An arginine on a helix of the target, an anti-sigma factor antagonist, offers a binder both a positive charge and a long aliphatic stem. Nonpolar side chains and small serines lie around it, and a 72-residue minibinder covers this surface mainly with its fourth helix.

Target sequence: MSFRVQREGPRVQLSGTVEHASAVAAREALVRALDGLSGEVVLELSGLESASSVSISVLLRVMAEADRRKLELRLESMPRRLFEMARVSGLDSILPIESLSG

Starting binder: SKEEAIEAIIKVLEAQGMPVNSPSLKEFLEKQLSSPKMYKAAEKAAGNPESAKAFGKILYDEYEIEEEEESN

A model of the two together, with the target as the first chain:
């Protein structure tokens, strides 16, 4: 296990590394962190060390679940390398990116 | 069209060496491209080979996540 999910109120932090082997577990942990929340939810990404397609795929899956629950998801402090992956693919227009780190 | 977009994505995935012979992959792509936002993203990515490659890989990784979740 090389990722960690922590929640404080409507703020959820994803940190560490998400790989293919841990992608399902990461998505499940993030979705579980949405339990009981309403309105705006912030997913804080400054500690996310992975910049891979699967990391973006996990974020898209979490965004879909937040939309299903009628939550307003925002992505804060996205690492620049991860943002570059999203931009190359054109998915930066779909992801609710509020800010970048570093 | 959606069918043309799906075939283009499959070609891009095959060129990257991914296994594309699964009917479930085609079903997944049909479901994804039924979203207007996702369809627009696919059209945008198709304008550039590097973008198409990255877009396809991200969708394939989503497909694998869905497949693993369904087998659990």

All structures and effects on binding here are computed, reflecting a model's judgment of the interface rather than any measurement. Each mutant is built from and compared with the template, the best design up to that point.

When A41M and E62Y are introduced, the predicted complex is much weaker. In the template, binder A41 rests against target I94, and binder E62 lies along target S57, L60 and R61, the arginine described above. The mutant cannot be placed reliably on the target. Either larger side chain might crowd the interface, but the pair does not reveal which.

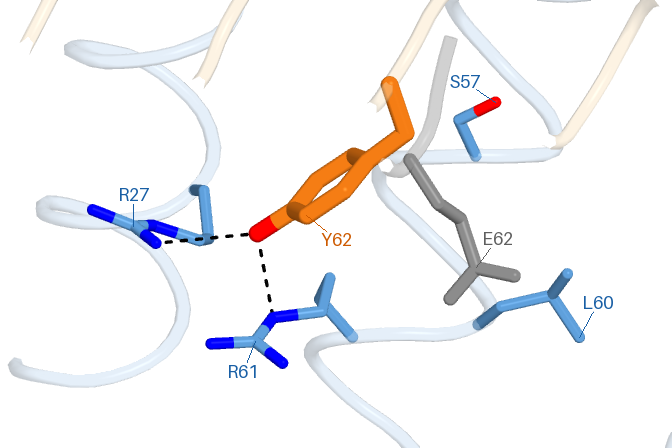
E62Y beside target R27, S57, L60 and R61, with the old side chain gray, the new one orange and target residues blue. Throughout, dashed lines are the polar contacts of just the one model drawn; the discussion ignores those that don't recur across predictions.

K57Y with E68L likely makes a far poorer binder than the template. Binder K57 had a hydrogen bond to target S53, which tyrosine only grazes. Position 68 leaves target V24 for a marginal contact with H20. Binder M38, D61 and I65 also lose packing, suggesting a disturbance beyond the mutated sites.

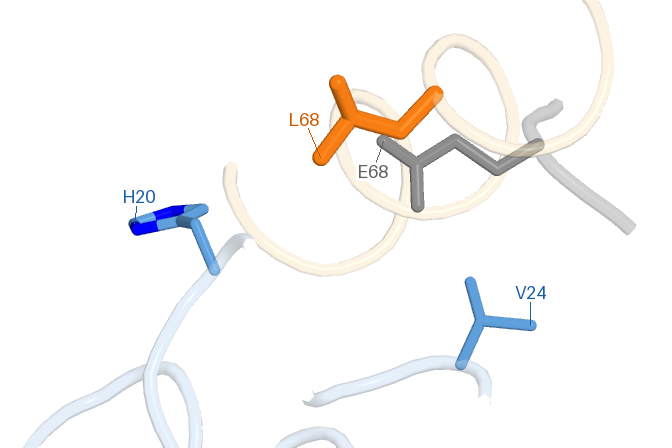
E68L with target H20 and V24.

For I65M, the predicted outcome is a gain of affinity. The isoleucine sits among target A23, S57, V58 and R61. Methionine keeps these neighbors and also reaches V24 and R27, probably because its longer, unbranched chain can follow the surface between the target's helices. This mutant becomes the template.

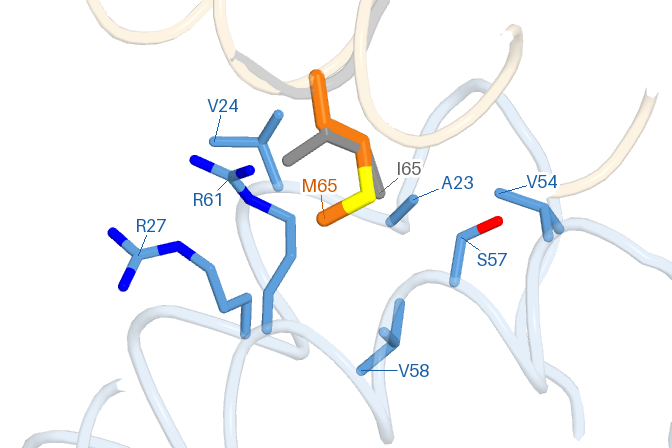
I65M among target A23, V24, R27, V54, S57, V58 and R61.

The binder with K37R should bind about as avidly as the template. Both basic side chains lie against target I94, and arginine adds a hydrogen bond to the backbone of target S93. Such a bond at the rim may merely replace one to water. The lysine stays.

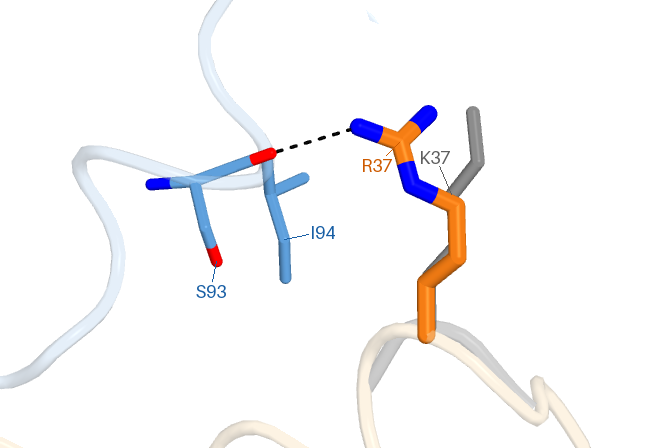
K37R with target S93 and I94.

The complex formed with F55V is likely looser. Phenylalanine reaches target L91, whereas the shorter valine meets S89 instead, and binder I58 loses its packing against target S57. Reach to L91 appears to matter, and the template is unchanged.

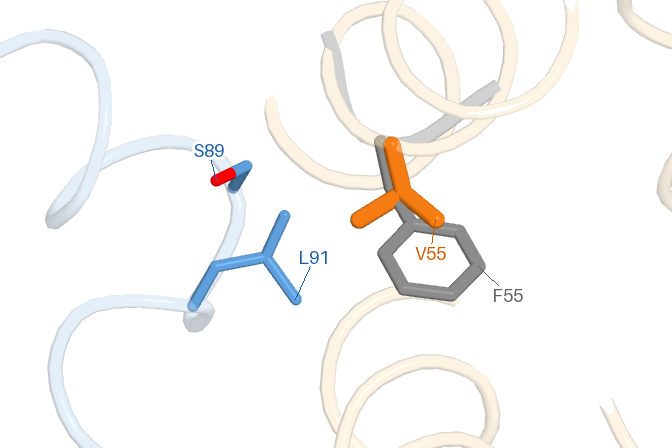
F55V with target S89 and L91.

If the binder takes on A5M and A54L, its engagement will likely be enhanced. Position 5, in the first helix, has no lasting target contact in either form. At position 54, alanine touches only target S89, while leucine also covers M85 and V88. Burial of this nonpolar patch is the plausible explanation, although neither mutation is tested alone. Both enter the template.

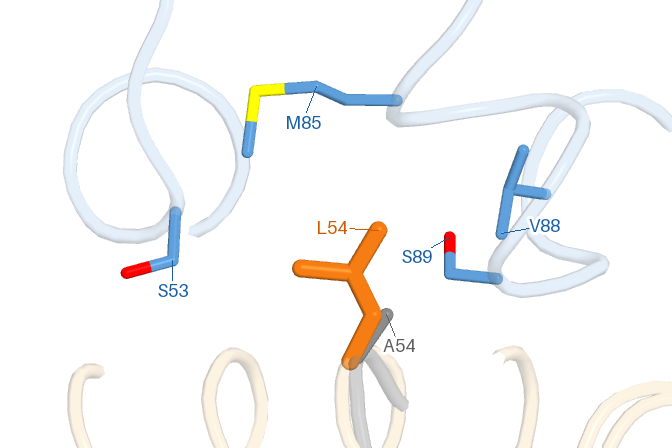
A54L with target S53, M85, V88 and S89.

When E64Q is introduced, the modelled complex is about as tight as before. Glutamate and glutamine both just brush target H20, so the charge here seems to count for little. E64 is retained.

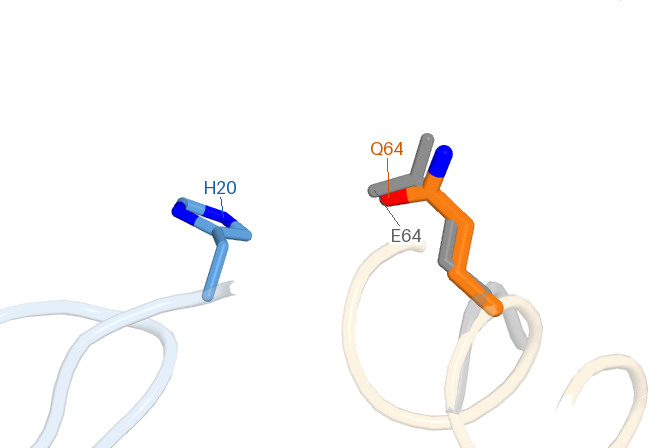
E64Q with target H20.

F55Q together with E62M gives what is likely a better binder. Glutamine preserves the contact with target L91 that valine lost, and adds a hydrogen bond to the backbone of target S89. Methionine occupies the glutamate's place against target S57, L60 and R61, where a nonpolar chain may better suit the leucine and the arginine's stem. Nearby, binder E66 gains packing with R61, while binder M65 loses it with S57. The two contributions cannot be separated, and both mutations are carried forward.

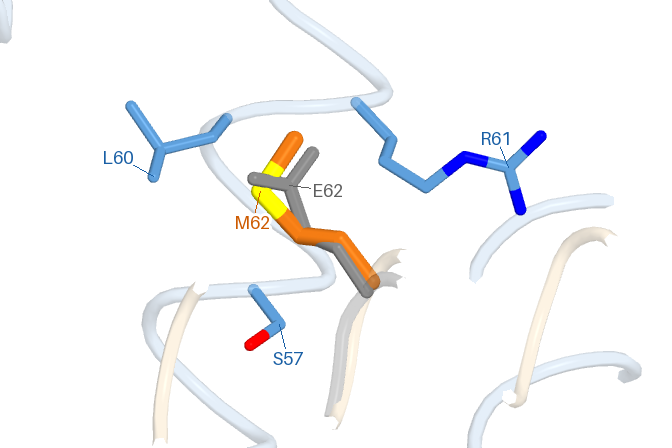
E62M with target S57, L60 and R61.

For D61S with E69I, the prediction is a loss of affinity. Binder D61 accepts hydrogen bonds from target H20, S53 and the backbone of V54; serine trades this network for a bond to target S57. Isoleucine at 69 touches target V24 and R27 but cannot form the glutamate's salt bridges to R27 and R61. Either loss could be responsible, and the template stands.

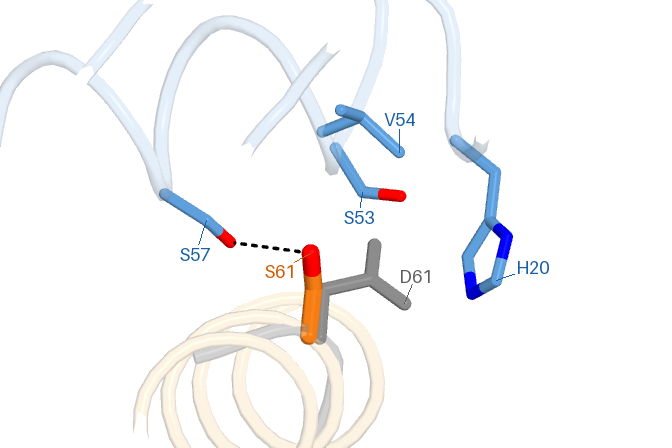
D61S with target H20, S53, V54 and S57.

The binder with M38L is expected to hold the target about as well as the template does. Methionine leans on target I94, while leucine only skims L91 and I94. This peripheral contact seems to tolerate some loosening. M38 remains.

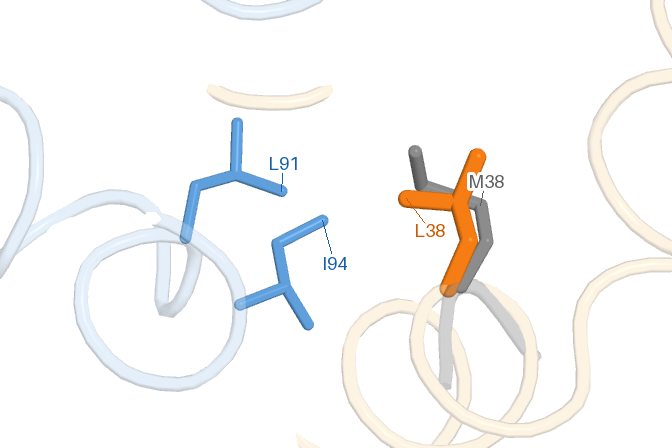
M38L with target L91 and I94.

The complex bearing L54M and E69Y is likely far looser. Methionine at 54 keeps target M85 and S89 but gives up V88. Tyrosine at 69 abandons target V24 and both arginines to lie against E28. Nonpolar coverage and charge pairing are lost together, so their shares are unknown. Neither mutation is kept.

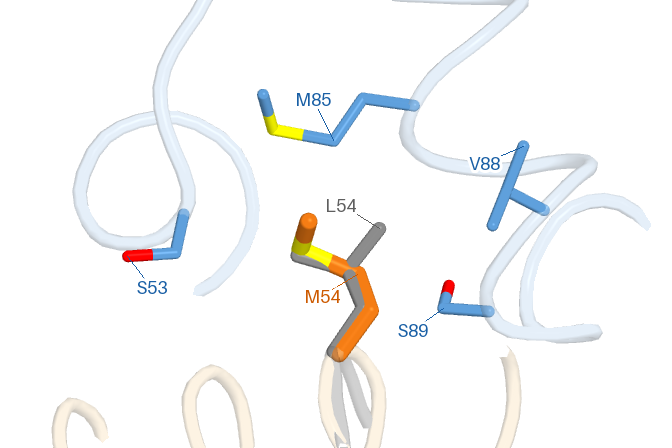
L54M with target S53, M85, V88 and S89.

If the binder takes on E69Q alone, its engagement will likely be severely impaired. Glutamine is nearly the size of glutamate, still touches target V24 and even forms a hydrogen bond to target E28, yet the salt bridges to R27 and R61 are gone. Because the shape changes so little, the negative charge is probably what matters. Its removal may also explain much of the decline in the earlier mutants at this position. The template keeps E69.

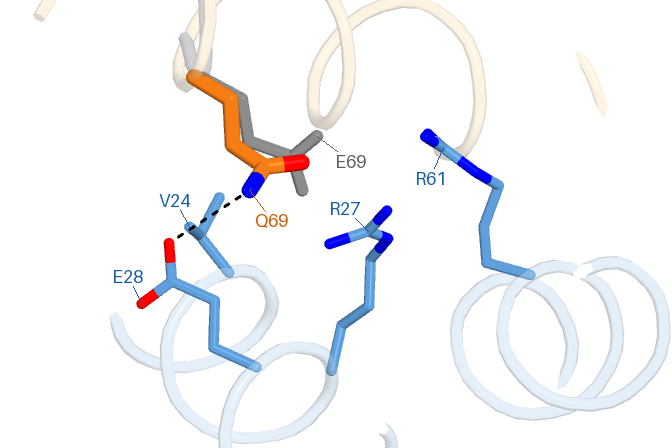
E69Q with target V24, R27, E28 and R61.

When K57E is introduced, the computed complex is essentially no tighter or weaker. In this template the lysine rests against target S53 without its original hydrogen bond, and glutamate makes only a glancing contact. Tolerance of a charge reversal suggests that the position is largely exposed to solvent. K57 stays.

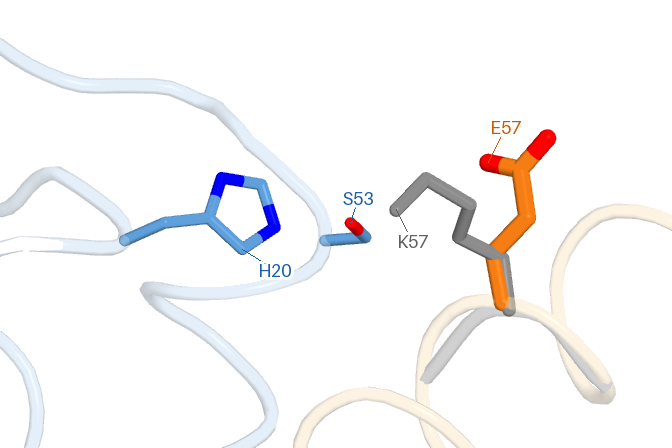
K57E with target H20 and S53.

Q55F combined with M62A is likely a poorer binder than the template. The restored phenylalanine touches target L91 but cannot bond to the S89 backbone. Alanine at 62 retains target R61 and falls short of S57 and L60, while binder E66 loses its packing and salt bridge with R61. Again both positions change at once, leaving their separate roles open. Q55 and M62 are retained.

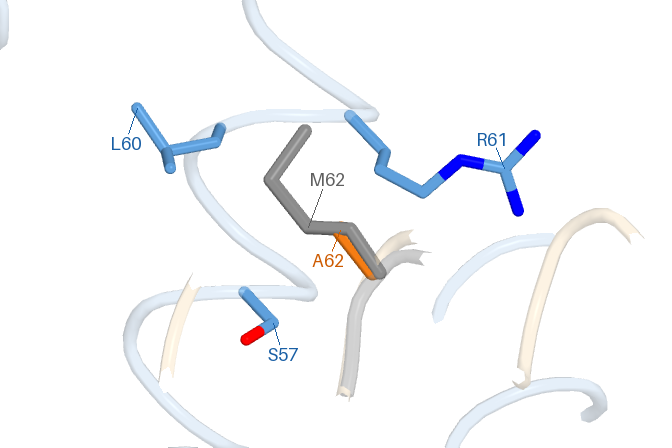
M62A with target S57, L60 and R61.

For S51E with E69K, a large loss of affinity is predicted. Binder S51 forms a hydrogen bond to the backbone of target V88, which glutamate gives up to lie against S89 and G90. Lysine at 69 brings a positive charge to the arginines and makes only faint contact with target R27 and E28. Binder A41, K57 and D61 lose contacts too. The result fits the need for an acid at 69, though S51E may contribute, and the template is unchanged.

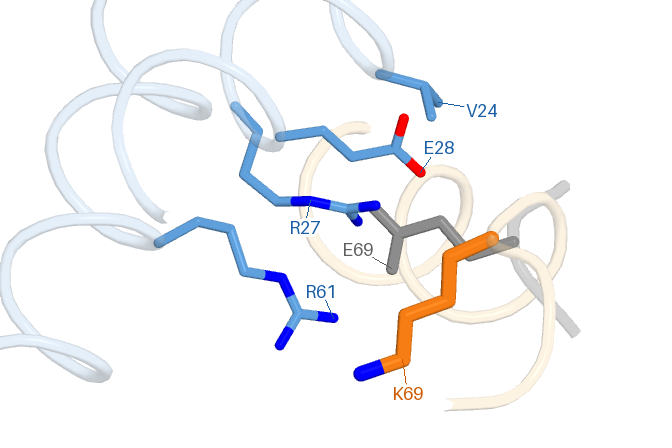
E69K with target V24, R27, E28 and R61.

The binder with E66Y should bind roughly as avidly as the template. Tyrosine loses the salt bridge to target R61 but still lies against that residue. The ring may compensate, or this salt bridge may matter less while binder E69 also pairs with R61. E66 is kept.

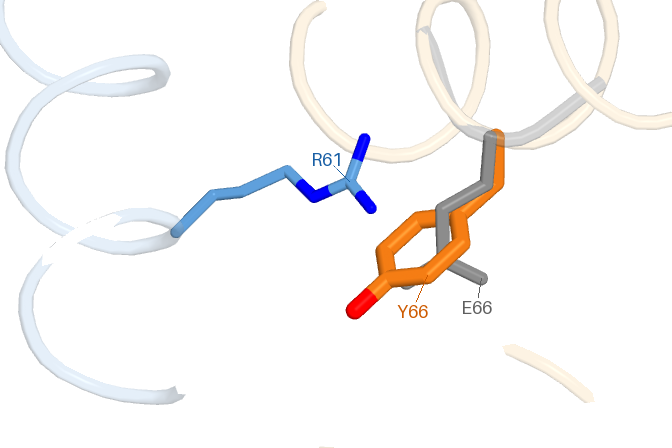
E66Y with target R61.

The best design overall therefore carries A5M, A54L, F55Q, E62M and I65M. It is predicted to bind far better than the starting binder, with a confidently modelled interface.

Final binder: SKEEMIEAIIKVLEAQGMPVNSPSLKEFLEKQLSSPKMYKAAEKAAGNPESAKLQGKILYDMYEMEEEEESN

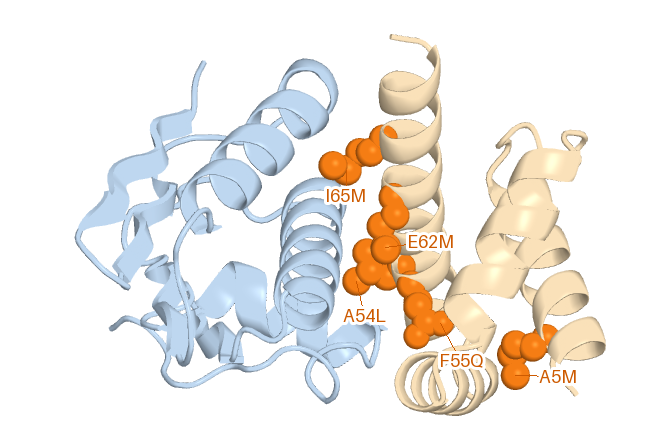
The final complex, with the target pale blue, the binder pale orange and the side chains that differ from the start as orange spheres.

The predictions favor a helix with nonpolar side chains along its contact face and well-placed polar anchors. The clearest preferences are a glutamate at binder position 69, paired with target R27 and R61, and a long, flexible methionine at 65, spanning target A23, V24 and V58. Paired mutations support leucine at 54 over target M85 and V88, methionine at 62 beside target L60, and glutamine at 55, which reaches both target L91 and the S89 backbone. The best design also keeps the hydrogen bonds of binder D61 and S51, though neither is probed alone, and the central packing of binder I58, which is never mutated.

Binder positions 37, 38, 57, 64 and 66 each accept a substitution with little predicted effect. The changes to avoid are removing or reversing the charge at 69, shortening 55 to valine and, on the weaker evidence of double mutants, placing either tyrosine or alanine at 62.